# A nanobody on the helix and sheet of ribosome-binding factor A

The covered surface of ribosome-binding factor A, from Lentisphaerota, ran from a charged helix across the neighbouring β-strands and their exposed leucines to a stretch near the C-terminus. All structures and effects here were computed, with no assay behind any outcome.

Target sequence: MKNYSRLDRINELLRREIADLLERMDFHLDNCLVTVSEVVASPDLRHAKVYISILGGKQMSQKEKVLHFMETHRHHLQTKIAKDIIMKYTPVLEFVIDDSIEKGDRVLSIISEMEKEQK

Starting nanobody (VHH): EVQVVESGGGLVQPGGSLRLSCAASGFGSGSSIEVMGWYRQAPGNQHERVAIISRRGRTIYPDSVKGRFTISRDNAKNTGYLQMNSLKSEDTAVYYCATFIYHAGVGLRIYWGQGTQVTVSS

Numbering ran sequentially along each chain, without an antibody scheme. Every swap was in the binder, and each mutant was compared with the reference, the best design up to that point.

## CDR2 and CDR3 along the target's strands

The swap p.Ser54Ala removed the hydroxyl from a CDR2 serine that lay against target Leu33. Against the reference, it likely tied on predicted binding and was not kept. Alanine still touched Leu33, while binder Gly57 and Arg58 gained backbone hydrogen bonds to target Glu23 and Arg58 lost its bond to target Cys32. The hydroxyl seemed dispensable.

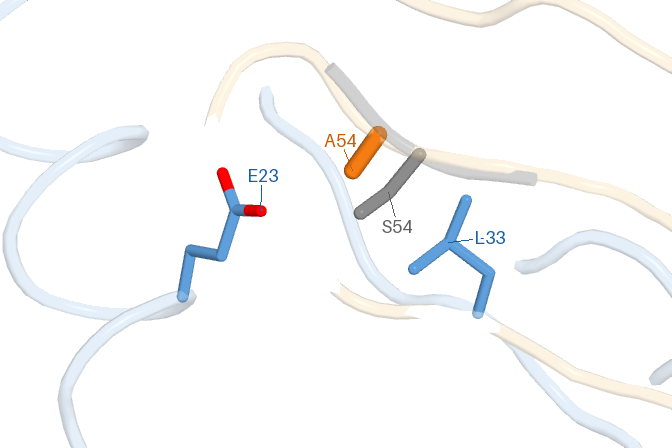
The swap p.Ser54Ala, with the old side chain in gray, the new in orange, and target Glu23 and Leu33 in blue. The close-ups each come from a single predicted structure, whose polar contacts are dashed; the text goes by what most predictions agree on, which may be fewer bonds.

One mutant combined p.Ile53Met in CDR2 with p.Val106Lys and p.Leu108His in CDR3. Ile53 had grazed target Leu33, and Val106 target Glu38. Leu108 had rested on target Ser37 and Ile101, its backbone hydrogen-bonded to that of Ser37. Carrying these swaps, the binder was predicted to attach less firmly. No reliable bound arrangement emerged. A polar histidine may have disturbed the pairing with the strand, but no swap could be blamed individually.

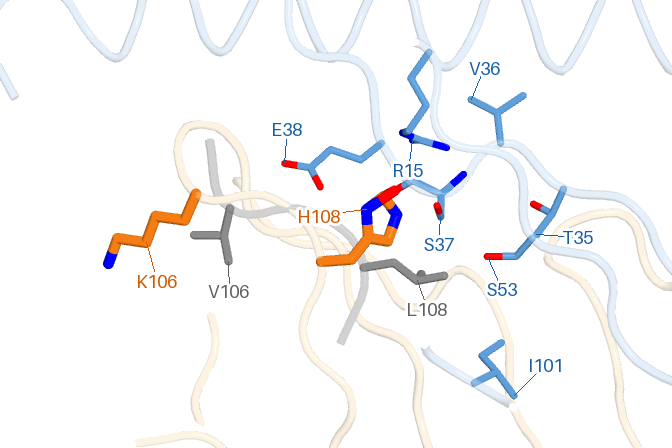
The swaps p.Leu108His and p.Val106Lys, with target residues including Ser37, Glu38 and Ile101.

In CDR3, p.Tyr102Arg replaced a ring that leaned on target Arg15. The computed effect on binding was negative. The mutant could not be placed with confidence, but setting a positive charge against Arg15 plausibly turned favourable aromatic packing into repulsion.

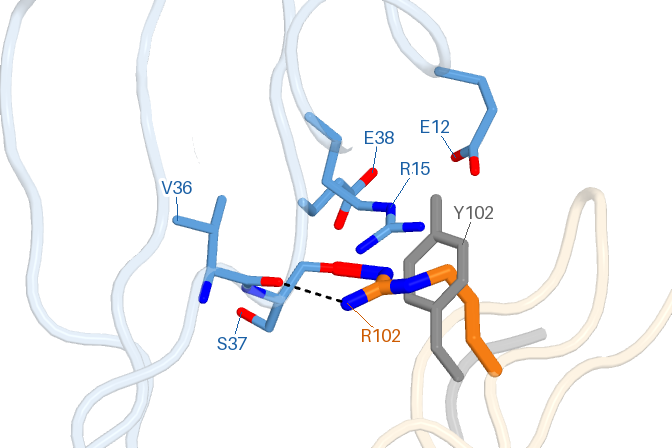
The swap p.Tyr102Arg, with target Glu12, Arg15 and Val36 to Glu38.

The swap p.Ile60Thr altered a CDR2 residue that covered target Asn31, Cys32 and Leu33. This mutant's modelled affinity probably stayed level with the reference, which remained unchanged. Threonine held Asn31 and Cys32 but let go of Leu33, and binder Arg58 moved its hydrogen bond from the backbone of target Cys32 to that of Phe27. A smaller branched residue apparently sufficed.

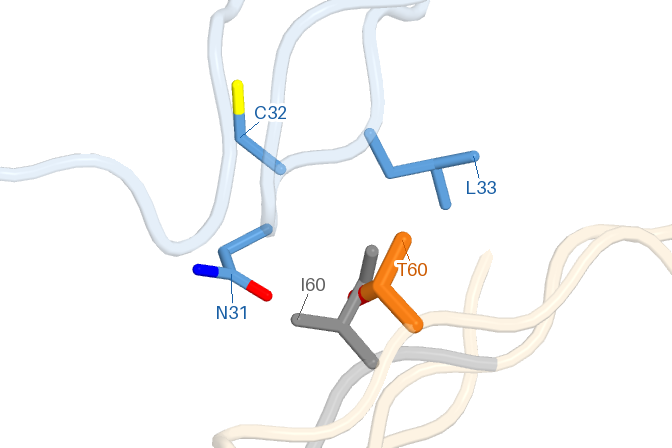
The swap p.Ile60Thr beside target Asn31, Cys32 and Leu33.

At the same site, p.Ile60Asn put an amide where isoleucine had met target Asn31 to Leu33. It likely lost to the reference on predicted binding, and its contacts were too uncertain to read. Since threonine was also polar, the likelier cause was shape: asparagine lacks the β-branch and methyl group that isoleucine and threonine share.

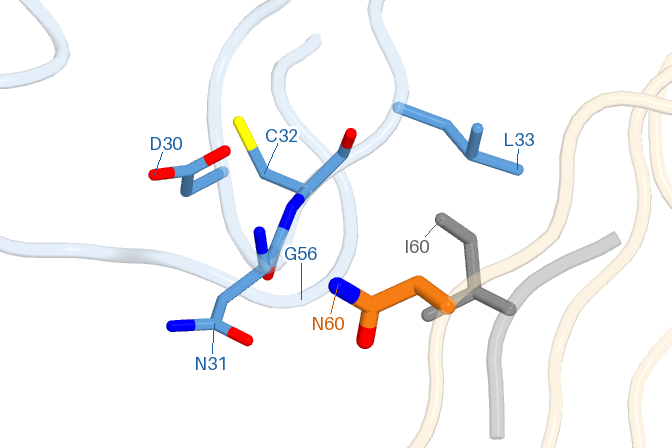
The swap p.Ile60Asn, with target Asp30 to Leu33 and Gly56.

## The helix end and the hydrophobic patch

In CDR2, p.Arg55Ile removed an arginine that formed a salt bridge with target Asp20 but also sat near the like charge of target Arg16. The binder was expected to attach with equal firmness, and the swap was not retained. Isoleucine found no lasting contact, and binder Ile110 slipped off target Ile101. Losing an attraction and a repulsion together may have cancelled out.

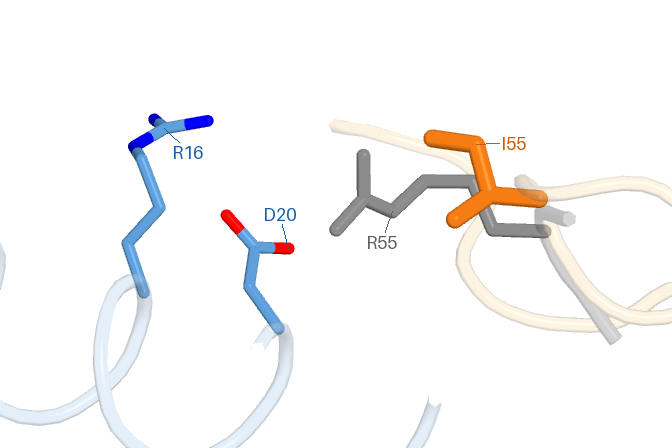
The swap p.Arg55Ile, with target Arg16 and Asp20.

The CDR3 swap p.Phe100Ile changed a ring seated on target Leu55 and Ile101. Its predicted effect on binding was negative. No trustworthy complex was obtained. Hydrophobicity alone seemed insufficient, perhaps because the shorter, branched side chain could not span both target residues.

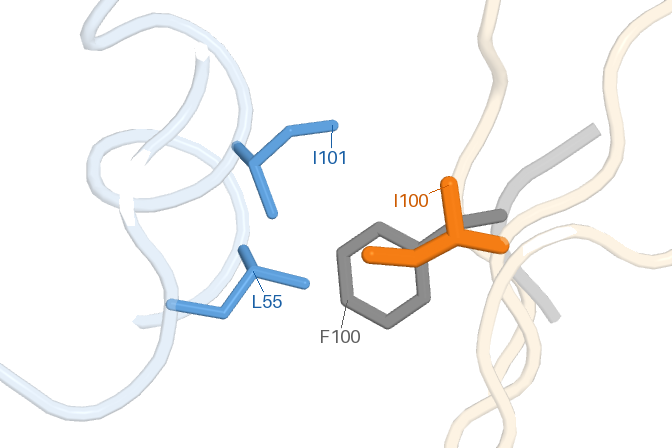
The swap p.Phe100Ile, with target Leu55 and Ile101.

With p.Arg56Leu, CDR2 gave up an arginine that lay along target Asp20 and Glu23 and formed a salt bridge with Asp20. The mutant's computed affinity probably rose above that of the starting design, and it became the reference. Leucine packed against Glu23 and hydrogen-bonded to it through the backbone, while binder Arg58 gained a bond to the backbone of target Phe27. A compact, neutral side chain may have let the loop settle against the helix end, outweighing the lost salt bridge.

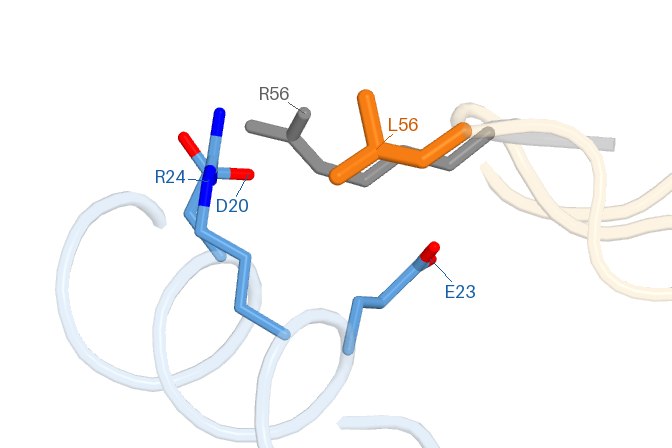
The swap p.Arg56Leu, with target Asp20, Glu23 and Arg24.

On this background, p.Ile60Thr again replaced the isoleucine over target Asn31, Cys32 and Leu33. It likely tied with the reference on modelled binding and was set aside. Threonine kept the same partners, and binder Arg58 reached the backbone of target Met25, but binder Val35 and Ser54 came away from Leu33. These shifts may have balanced.

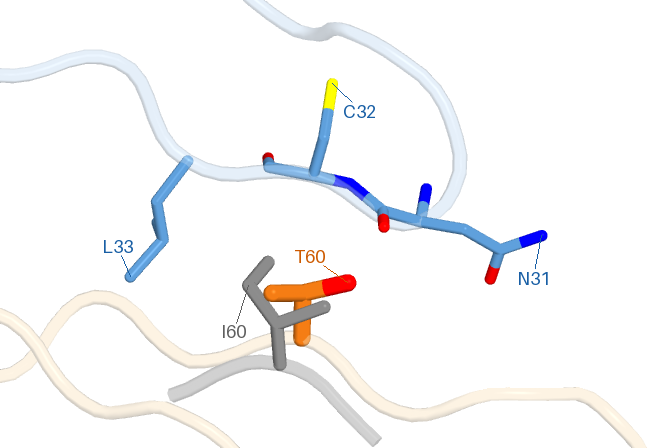
The swap p.Ile60Thr, with target Asn31, Cys32 and Leu33.

In CDR3, p.Ile110Leu moved the branch point of a side chain resting on target Ile101. The binder was predicted to hold about as firmly as before, so the reference stood. Leucine only brushed Ile101, suggesting that this contact contributed little.

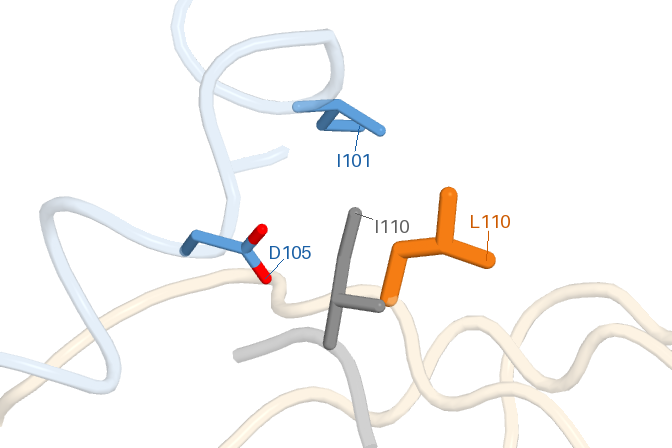
The swap p.Ile110Leu, with target Ile101 and Asp105.

## The helix start and the interface rim

The swap p.Ala104Ile enlarged a CDR3 residue that touched only target Glu12 in the reference. The computed effect on binding was strongly positive, and this mutant became the reference. Isoleucine reached target Tyr4 and Asp8 as well as Glu12, although binder Arg49 lost contact with target Gly56. The added bulk probably filled space against the tyrosine ring and the carbon stems of the acidic residues.

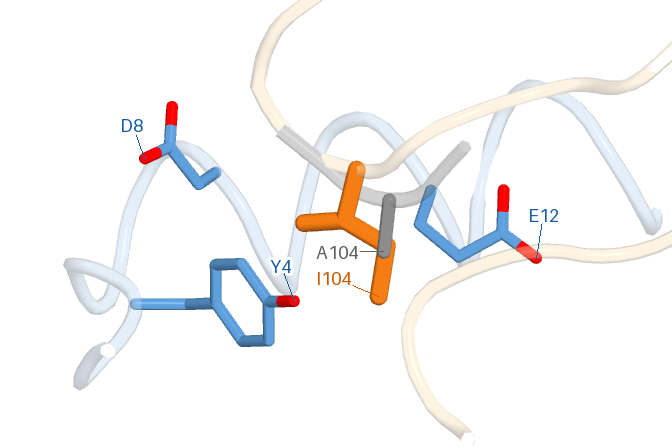
The swap p.Ala104Ile, with target Tyr4, Asp8 and Glu12.

Another mutant brought together p.Ser54Ala, p.Ile60Thr and p.Ile110Leu. In the reference, Ser54 hydrogen-bonded to target Glu23 and touched Leu33, Ile60 lay on target Asn31 and Cys32, and Ile110 on target Ile101. Predicted affinity probably rose above the reference, and all three swaps were carried forward.

Ala54 packed against target Glu23 and Leu33, Thr60 kept its partners, and Leu110 skimmed target Ile101 and Asp105. Elsewhere, binder Ser32 gained a hydrogen bond to target Arg16, binder Val35 met target Thr35, and binder Arg49 met target Asn31, while binder Arg58 lost a bond to target His28. Each swap had tied alone on an earlier background, so the gain may have reflected a joint reseating of the binder that none could claim separately.

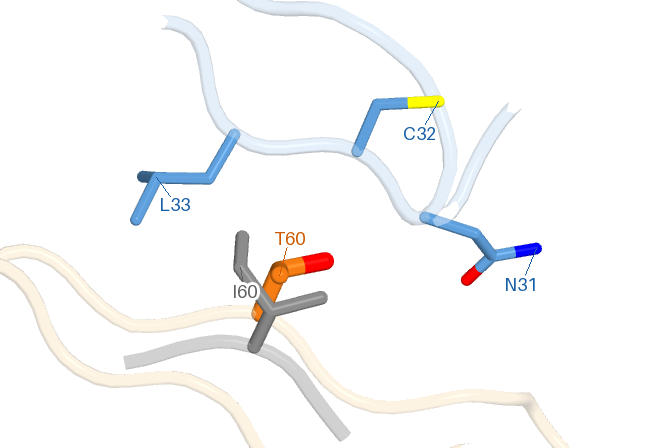
The swap p.Ile60Thr from the combined mutant, with target Asn31, Cys32 and Leu33.

## The charged helix face and the adjoining sheet

The swap p.Leu56Lys restored a positive charge where leucine had touched target Asp20, Glu23 and Arg24. Against the reference, it likely lost on computed binding. Lysine kept Asp20 and Glu23, including the backbone bond to Glu23, but brought its charge close to Arg24, and binder Arg55 lost its own backbone bond to Glu23. Repulsion from target Arg24 could help explain why both lysine and arginine trailed leucine despite the nearby acids.

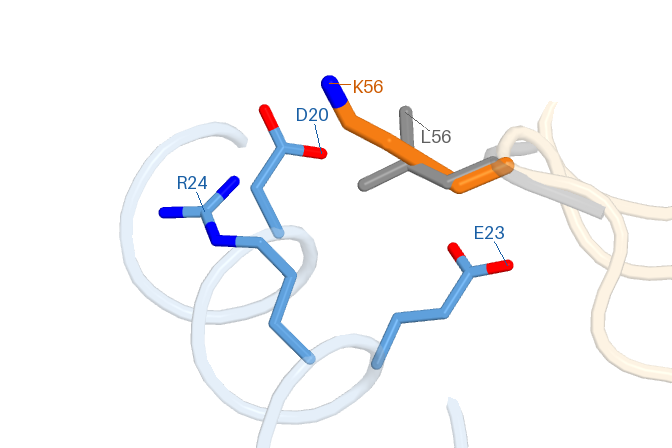
The swap p.Leu56Lys, with target Asp20, Glu23 and Arg24.

In CDR1, p.Glu34Trp replaced a glutamate that formed salt bridges with target Arg15 and Arg16. Carrying it, the binder was expected to attach far less firmly. Tryptophan lay against both arginines and target Ala19 and hydrogen-bonded to target Thr35, but the contacts recently gained by binder Ser32, Val35 and Arg49 disappeared. The added packing apparently could not replace charge pairing, and the bulk may have displaced its neighbours.

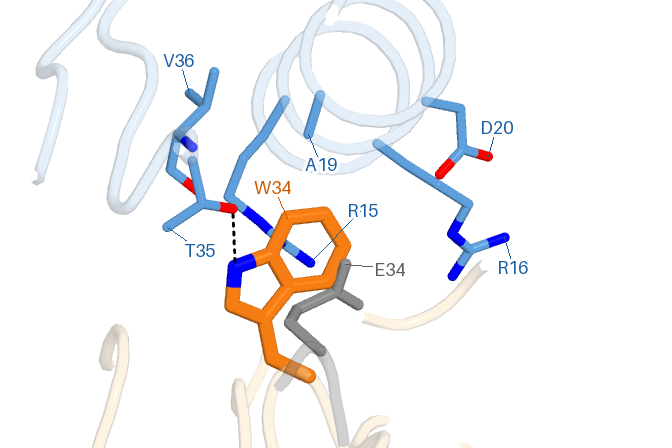
The swap p.Glu34Trp, with target residues including Arg15, Arg16, Ala19 and Thr35.

The swaps p.Gly57Pro, p.Ile104Leu and p.Tyr111His came together. Gly57 in CDR2 had made a backbone hydrogen bond to target Glu23. In CDR3, Ile104 had covered target Tyr4, Asp8 and Glu12, and Tyr111 had no consistent partner. The modelled effect on binding was strongly negative. Leu104 kept those contacts and added target Arg9, while His111 stayed unengaged. Pro57 and binder Arg58 both lacked the former backbone bonds to Glu23. Proline, which has no amide hydrogen and stiffens a turn, was the likeliest cause, though it was never tested alone.

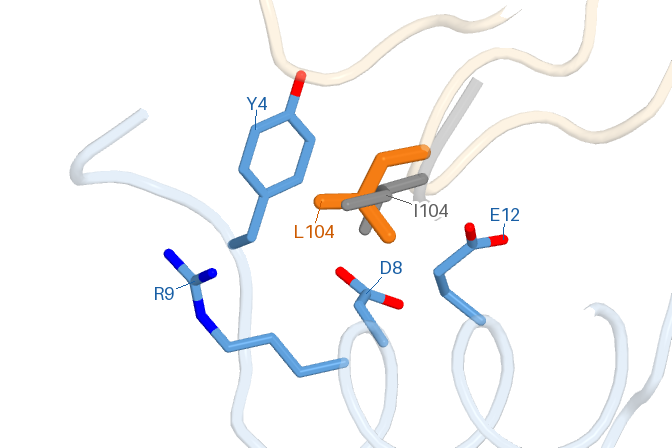
The swap p.Ile104Leu, with target Tyr4, Asp8, Arg9 and Glu12.

The swap p.Phe100Tyr added a hydroxyl to the CDR3 ring on target Leu55 and Ile101. Predicted affinity probably stayed level with the reference, and phenylalanine was retained. Tyrosine made the same contacts. Taken with the isoleucine result, this suggested that the aromatic ring was what mattered.

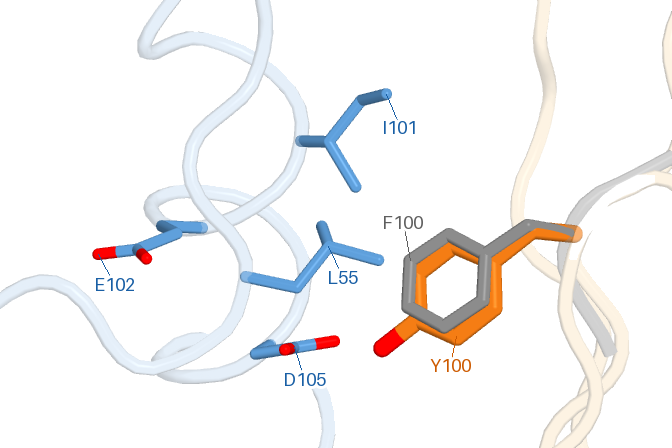
The swap p.Phe100Tyr, with target Leu55, Ile101, Glu102 and Asp105.

## The whole interface

The best design carried p.Ser54Ala, p.Arg56Leu, p.Ile60Thr, p.Ala104Ile and p.Ile110Leu. It was predicted to bind far better than the starting nanobody, with a confidently modelled interface.

Final sequence: EVQVVESGGGLVQPGGSLRLSCAASGFGSGSSIEVMGWYRQAPGNQHERVAIIARLGRTTYPDSVKGRFTISRDNAKNTGYLQMNSLKSEDTAVYYCATFIYHIGVGLRLYWGQGTQVTVSS

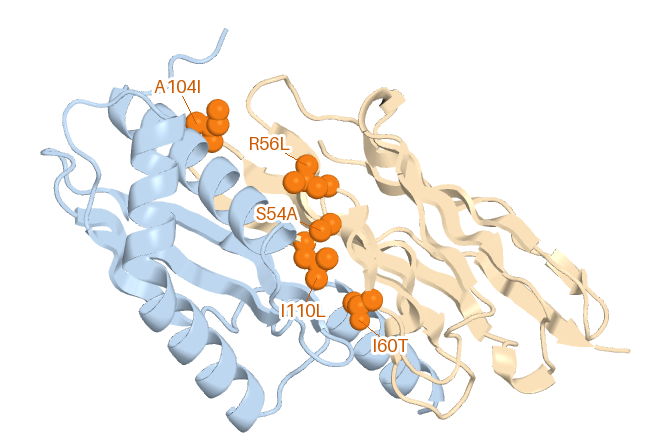
The final complex, with the target in pale blue, the binder in pale orange and the changed side chains as orange spheres.

Along the target helix, the predictions favoured isoleucine at binder position 104 against Tyr4, Asp8 and Glu12, an aromatic at 102 on Arg15, and an acid at 34 facing Arg15 and Arg16. At the helix end, they favoured neutral leucine at 56, in a turn whose backbone, including Gly57, could hydrogen-bond to target Glu23. Across the sheet, they favoured an aromatic at 100 on target Leu55 and Ile101 and a β-branched residue at 60, with binder Leu108 still paired to target Ser37. Binder positions 54, 55 and 110 tolerated the swaps tried.

The choices to avoid were positive charge at binder positions 56 or 102, tryptophan at 34, asparagine at 60 and isoleucine at 100. Proline at 57 and histidine at 108 were also suspect, on the weaker evidence of combined swaps.